The target was a predicted acetyltransferase from Rubritalea.

Target sequence: MNKSSITETSDSCPLLHQRLQSYEAEFSPLTGKQPGPDGKYMLDVDLTLTENHLYLLEDTPIGFCIKGETDGHHDILEFYIQPELRSNGRGEQLAHEIFSRHKGPWQVRQIEGAHKARNFWRRAIHNYTGGLYSEEQLHDPYWGPVTRQRFTSL

Starting nanobody, numbered sequentially along the chain: QVQLQESGGGLVQAGGSLRLSCAASRSLSSTWPLNWYRQPPGMQRELVATIKSGDITDYADSVKGRFTISRDRARNTVYLQMNSLKPEDTGVYYCNAAYLSRFLDNIQDYWGQGTQVTVSS

Here is the predicted structure of the unmutated complex.
Amino acid sequence: MNKSSITETSDSCPLLHQRLQSYEAEFSPLTGKQPGPDGKYMLDVDLTLTENHLYLLEDTPIGFCIKGETDGHHDILEFYIQPELRSNGRGEQLAHEIFSRHKGPWQVRQIEGAHKARNFWRRAIHNYTGGLYSEEQLHDPYWGPVTRQRFTSL
Amino acid sequence: QVQLQESGGGLVQAGGSLRLSCAASRSLSSTWPLNWYRQPPGMQRELVATIKSGDITDYADSVKGRFTISRDRARNTVYLQMNSLKPEDTGVYYCNAAYLSRFLDNIQDYWGQGTQVTVSS
Repeated sequence: MNKSSITETSDSCPLLHQRLQSYEAEFSPLTGKQPGPDGKYMLDVDLTLTENHLYLLEDTPIGFCIKGETDGHHDILEFYIQPELRSNGRGEQLAHEIFSRHKGPWQVRQIEGAHKARNFWRRAIHNYTGGLYSEEQLHDPYWGPVTRQRFTSL
Repeated sequence: QVQLQESGGGLVQAGGSLRLSCAASRSLSSTWPLNWYRQPPGMQRELVATIKSGDITDYADSVKGRFTISRDRARNTVYLQMNSLKPEDTGVYYCNAAYLSRFLDNIQDYWGQGTQVTVSS
């Protein structure tokens, strides 16, 4: 069995930045981003303002979670497992670890058409809380219908 | 954590103009829609204007042709130019930055504290 770990990192961690650069390159056709003169992509989040975690498999960074806050609730800004390694419940394992490290009020929101994301978060939150969460349908004037889960991590 | 701070509100007579500013505490990606909402007295917040990737803009019908949203990326600031103001434009104006996570389509957003606009007849 391969050894895995989830490690909180500083905003300057070389392994975190290496993985984020690969992530930005992977999504650059969708974002339209170009690398700068130093060959590096601009990040969407300010890592000095977030709590950052690497998901390591045998010391190789295979994913990450960038956790922030919205409306007094913990929230997820970025969440990634590389595609080849997404089986075996790794996404739920990462989510549960982040929930457990950040106690208190949580929320996650998904747009109307995000069926896979909504199913993932419902399952992850249900399994973490034993079903003790609320879910609301909201209308956002910009995003349209939105599903929001809220719970407390104890 | 992104902090948004609105300024430029005040009391103005009908037909007048105001320019609202929203300063962000850091640079935001071009993939973040930047919005102005308003909350009229006793009513819910309503979307007034949005500026998206590629500087594509959209406006509520009630303000179209009178309001203009724009941004200065170098200053991390979004503006709302409000012309031909009417008493029904009275309310608290909020700046909002919205974000959709690329992998799991999670919504994240940030709101300013608001700036009061009062239009007298």

All structures and outcomes below came from computation, and none was measured in an experiment.

## Position 101

The first mutant changed S to K at position 101 in CDR3, where serine only grazed target L77 and E78. Predicted binding was far weaker than for the starting design, which remained the current lead. No reliable pose emerged, but lysine may have been too long for the space, despite the nearby acid.

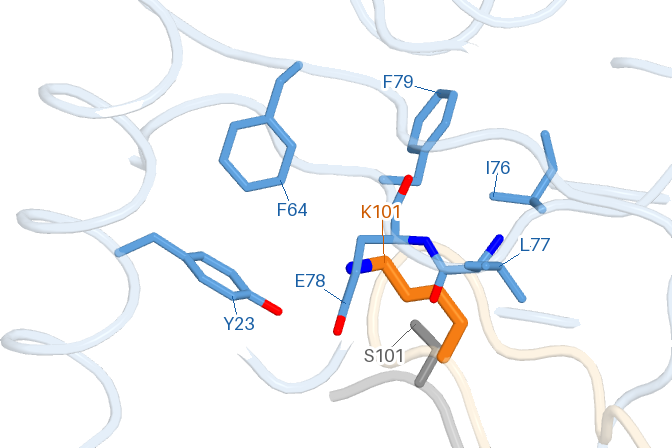
S to K at position 101, overlaid on the lead's pose, with the old side chain gray, the new one orange and target residues, including L77 and E78, blue. Here and below, any dashes link polar atoms that lie close in one sampled model; the text follows the consensus of the predictions, so the two can differ.

## Position 109

Binder D109, in CDR3, formed a salt bridge with target R109 and lay near target D140. With D to V at position 109, the modelled interaction got much weaker. The binder's placement was uncertain, and losing the charge pair was a likely cause.

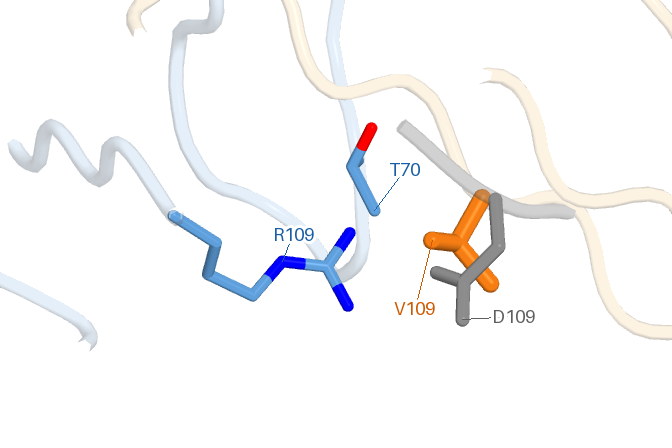
D to V at position 109, overlaid on the lead's pose beside target T70 and R109.

## Position 106

The replacement N to H at position 106 altered a CDR3 residue that hydrogen-bonded to target W121 and rested against it. This mutant underperformed badly in silico. It had no dependable pose; perhaps the ring could not reproduce the smaller amide's fit.

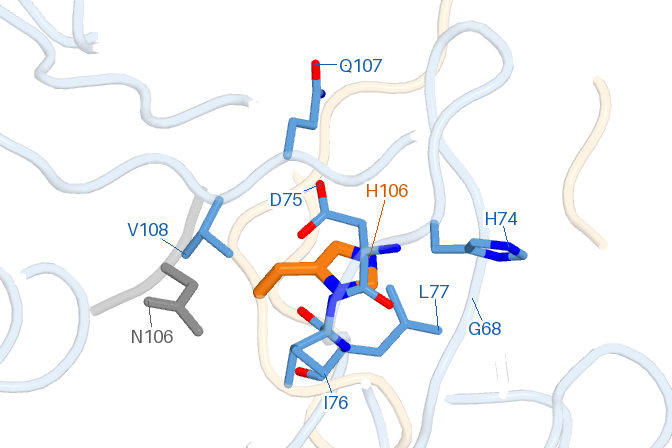
N to H at position 106, superimposed on the lead's pose with target D75, I76 and L77.

## Positions 29, 102 and 103

This mutant combined S to R at position 29, R to Y at position 102 and F to S at position 103. In CDR1, S29 had hydrogen-bonded to target D44. In CDR3, R102 had formed salt bridges with target E24, D44 and E78, while F103 lay against target F79, Y80 and R86. Predicted affinity was far lower. The pose was unresolved, and lost charge or lost aromatic packing could each have contributed.

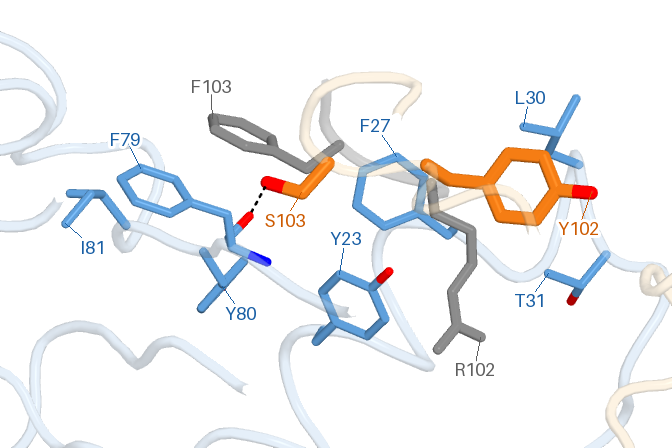
R to Y at position 102 and F to S at position 103, with target Y23, F27, F79 and Y80.

## Position 110

Binder Y110, at the end of CDR3, made only glancing contact with target L77. Changing Y to H at position 110 proved far inferior by the score. No trustworthy pose resulted, and so light a contact did not explain the loss.

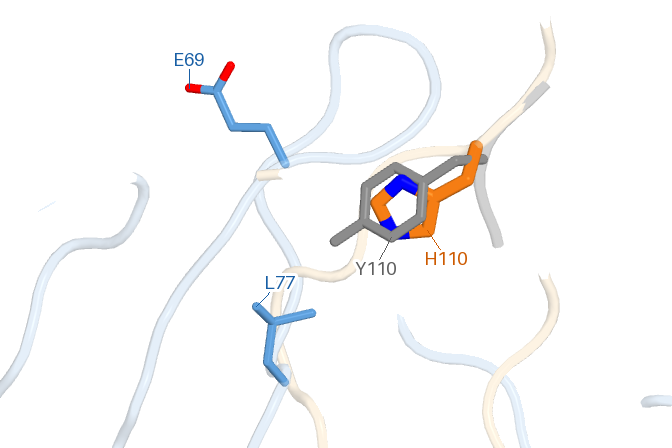
Y to H at position 110, laid over the lead's pose near target E69 and L77.

## Position 50

In CDR2, T to K at position 50 replaced a residue resting against target Y142. Predicted binding was weaker. The binder could not be placed reliably, but a long, charged chain may have suited that aromatic surface less than compact threonine did.

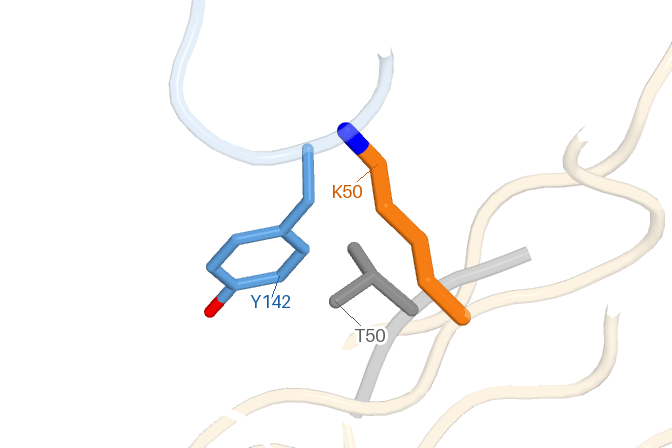
T to K at position 50, beside target Y142.

## Position 102

Besides pairing with acids, binder R102 hydrogen-bonded to target Y23 and lay against target Y23, F27 and T31. The replacement R to W at position 102 made the modelled interaction far weaker. The new contacts were uncertain; a bulky, neutral indole presumably left the acidic cluster without a countercharge.

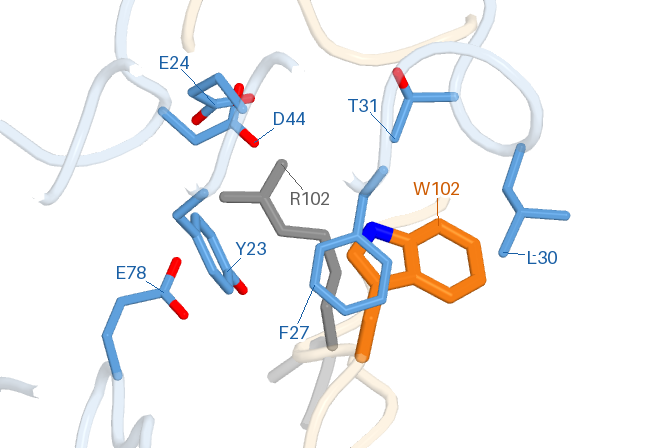
R to W at position 102, among target Y23, E24, F27, D44 and E78.

## Position 109 again

The next mutant carried D to E at position 109, lengthening the acid that paired with target R109. Predicted affinity was much lower. No pose was convincing, but together with the valine result, this suggested that both charge and aspartate's short reach mattered.

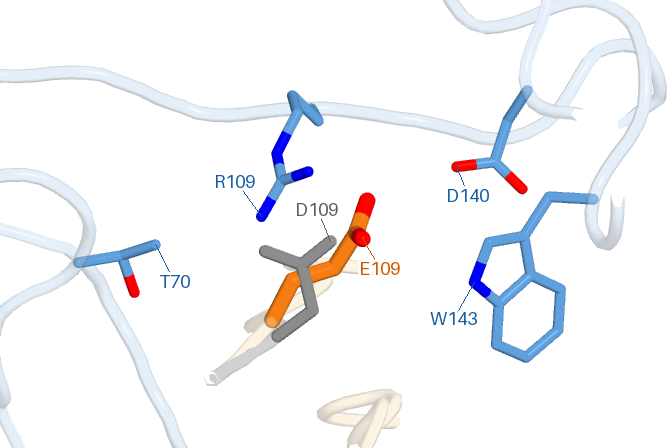
D to E at position 109, overlaid on the lead's pose with target T70, R109 and D140.

## Position 31

In CDR1, T to K at position 31 replaced a residue that just brushed target D44. Predicted binding was essentially unchanged, and the replacement was not kept. The lysine lay against the target's T31. Elsewhere, binder N35 gained contact with target Y142 and binder L47 lost it, among small shifts that may have cancelled out.

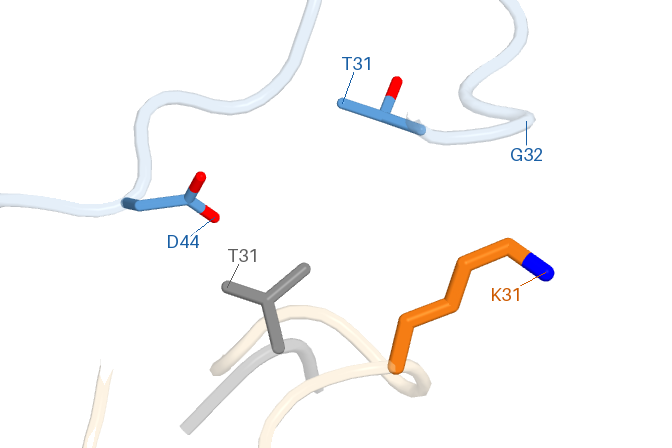
T to K at position 31, near the target's T31, G32 and D44.

## Positions 29, 100 and 103

Here S to N at position 29 came with L to S at position 100 and F to M at position 103. Binder S29 had touched target D44, L100 target I111 and W143, and F103 target F79, Y80 and R86. The mutant underperformed heavily in silico. Its pose was unclear; reduced hydrophobic packing was plausible, though no replacement could be singled out.

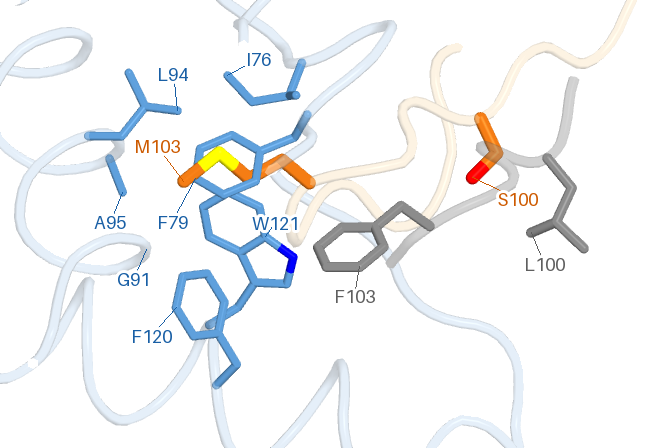
F to M at position 103 and L to S at position 100, superimposed on the lead's pose with target F79, F120 and W121.

## Position 104

Binder L104, in CDR3, nestled among target F79, A117, F120 and W121. After the change of L to I at position 104, predicted binding was far weaker. No firm pose was found, but branching nearer the backbone probably fitted this hydrophobic pocket poorly.

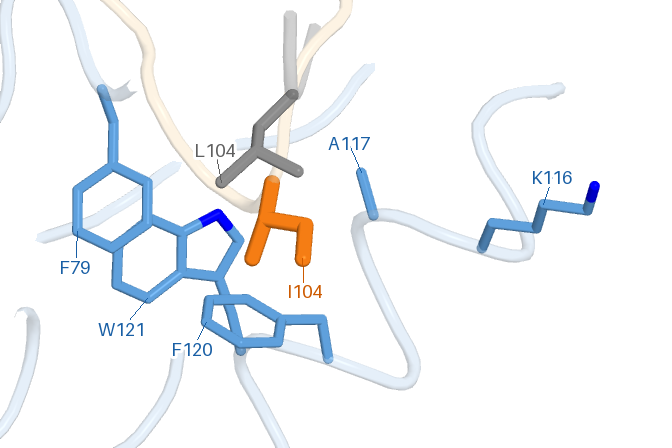
L to I at position 104, laid over the lead's pose among target F79, A117, F120 and W121.

## Positions 31, 102 and 109

This mutant joined T to L at position 31, R to T at position 102 and D to P at position 109. Binder T31 had grazed target D44, while the other two supplied salt bridges. It was greatly inferior by the score. The geometry was undetermined, and removing both charges was a likely, though not isolated, cause.

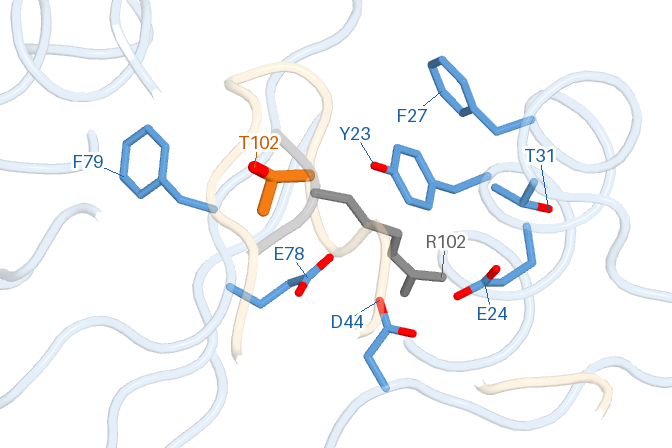
R to T at position 102, with target Y23, E24, D44 and E78.

## Position 102 again

The replacement R to K at position 102 exchanged the cation facing target E24, D44 and E78. Predicted affinity was higher, and this mutant became the current lead. Lysine kept those salt bridges and the packing against target Y23, F27 and T31, but lost the hydrogen bond to Y23. Binder F103 gained contact with target F27, so the slimmer cation may have let the loop settle more closely.

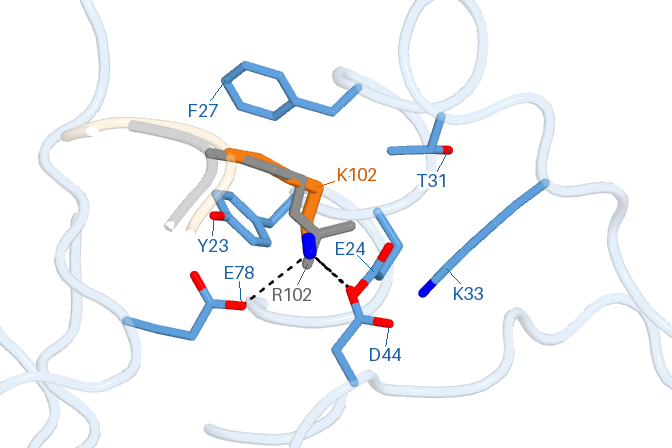
R to K at position 102, among target Y23, E24, F27, D44 and E78.

## Positions 31, 101 and 105

The K102 lead received T to S at position 31, S to G at position 101 and D to R at position 105. In that lead, binder T31 touched target T31 and K33 and hydrogen-bonded to target D44. Binder S101 skimmed target L77 and E78, and D105 lay against target I111.

The modelled interaction got stronger, and all three replacements were carried forward. Binder S31 kept the hydrogen bond, G101 the light contact and R105 the packing. Binder W32 and Y99 gained contact with target L77, while binder Q108 lost hydrogen bonds to target D75 and I76. Smaller side chains or added positive charge near an acidic surface might have helped, but their effects were not separated.

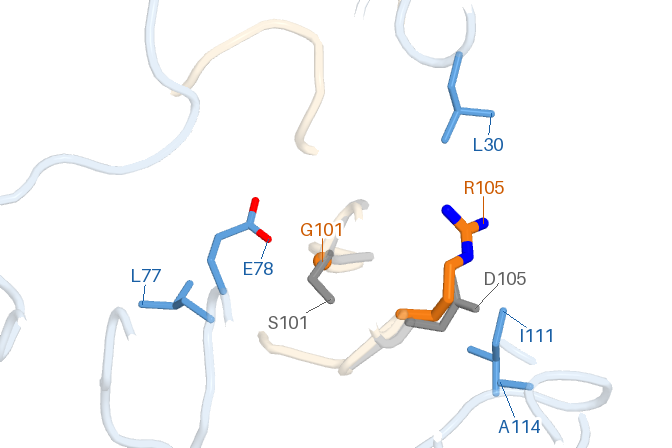
D to R at position 105 and S to G at position 101, with target L77, E78 and I111.

## Position 108

In the current lead's CDR3, Q108 hydrogen-bonded to target T70 and touched target L77. The mutant with Q to S at position 108 outperformed it in silico and took its place. Serine kept these contacts and added a hydrogen bond to target D75, although binder I107 lost a backbone hydrogen bond to target R109. The short side chain probably placed its hydroxyl well between target T70 and D75.

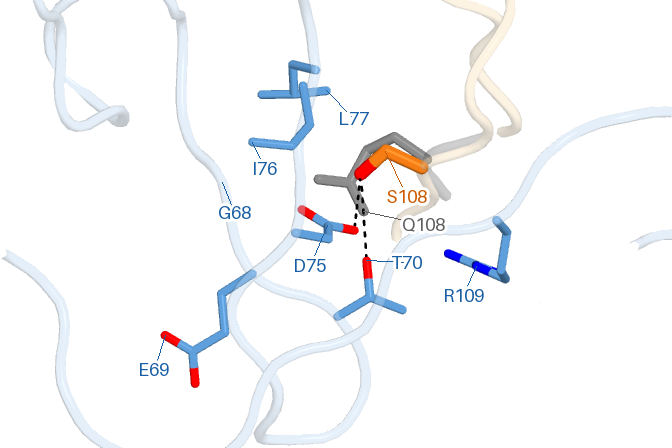
Q to S at position 108, beside target T70, D75 and L77.

## Positions 31, 101 and 107

This mutant combined S to D at position 31, G to A at position 101 and I to F at position 107. Binder S31 had hydrogen-bonded to target D44, and G101 had brushed target L77 and E78. Binder I107 had paired backbones with target R109 and touched target I111, W143 and V146. Predicted binding was much weaker. Without a credible pose, repulsion from target D44 and crowding in CDR3 both remained possible reasons.

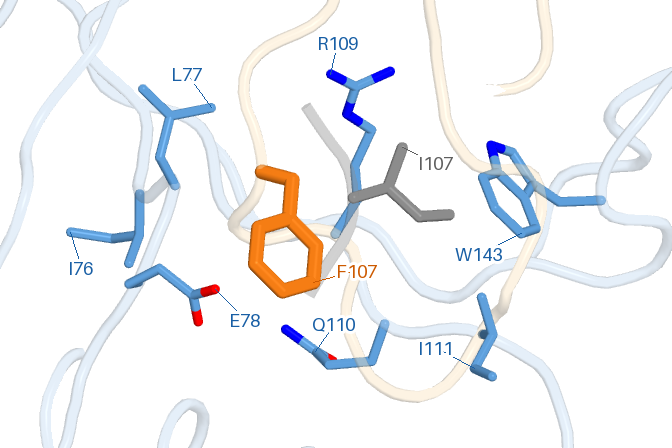
I to F at position 107, overlaid on the lead's pose with target R109, I111 and W143.

## Position 99

Binder Y99, in CDR3, hydrogen-bonded to target D44 and E78 and also covered target V45 and L77. With Y to D at position 99, predicted affinity fell far below the current lead's. The new contacts could not be established, but trading the ring for an acid likely cost packing and repelled the target's carboxylates.

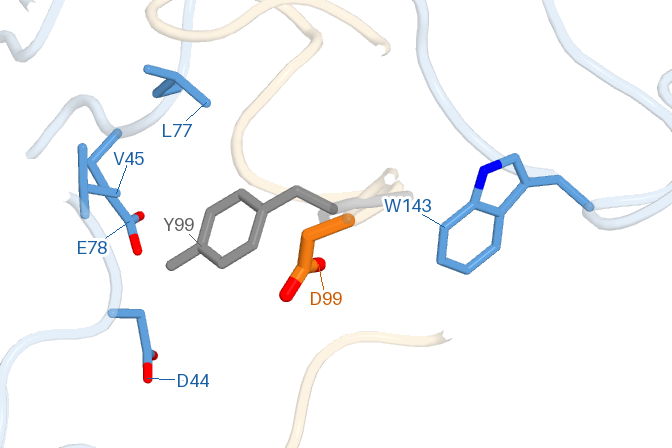
Y to D at position 99, superimposed on the lead's pose near target D44, V45, L77 and E78.

## Lysine 102

The replacement K to Y at position 102 removed the cation paired with target E24, D44 and E78. The modelled interaction became far weaker. Tyrosine still lay against target Y23, F27 and T31 and hydrogen-bonded to target E24, K33 and D44, but the salt bridges were gone, as was that between binder R26 and target D46. Neutral hydrogen bonds apparently could not substitute for charge here.

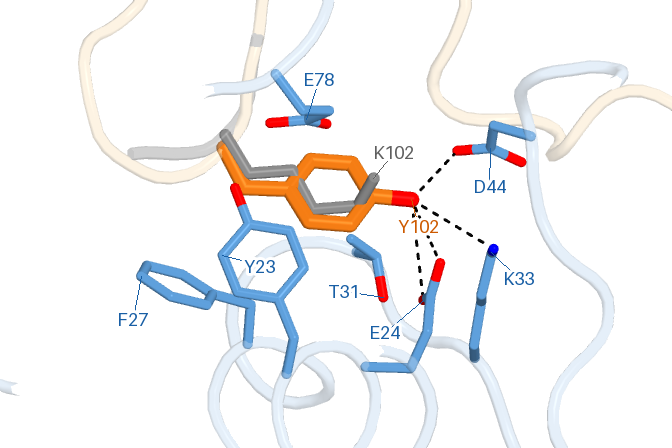
K to Y at position 102, among target Y23, E24, K33, D44 and E78.

## Overall design and target preferences

The best design was the lead obtained with Q to S at position 108, which also carried S31, G101, K102 and R105. Its predicted binding was far stronger than the starting nanobody's, and its interface was modelled with confidence.

Final sequence: QVQLQESGGGLVQAGGSLRLSCAASRSLSSSWPLNWYRQPPGMQRELVATIKSGDITDYADSVKGRFTISRDRARNTVYLQMNSLKPEDTGVYYCNAAYLGKFLRNISDYWGQGTQVTVSS

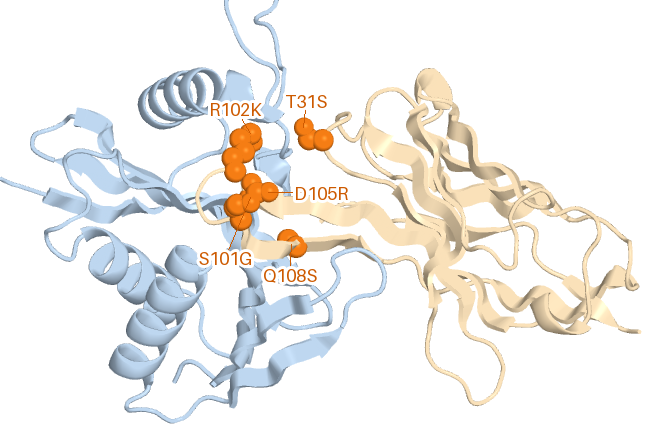
The whole final complex, with the target pale blue, the binder pale orange and side chains that differ from the start as orange spheres.

The predictions favored an interface carried mainly by CDR3. Binder position 102 needed a cation, preferably lysine, facing target E24, D44 and E78, with binder Y99 hydrogen-bonding alongside. Serine suited position 108, and aspartate at 109 paired with target R109. Leucine at 104 fitted the aromatic pocket, while binder L100, F103 and I107 supplied further packing, though they were changed only in combinations. Binder S31, G101 and R105 were favored as a group, and T50, N106 and Y110 over the single alternative tried for each.

The predictions disfavored neutral aromatics at 102, an acid at 99 and lysine at 50 or 101, as well as the seemingly conservative isoleucine at 104 and glutamate at 109.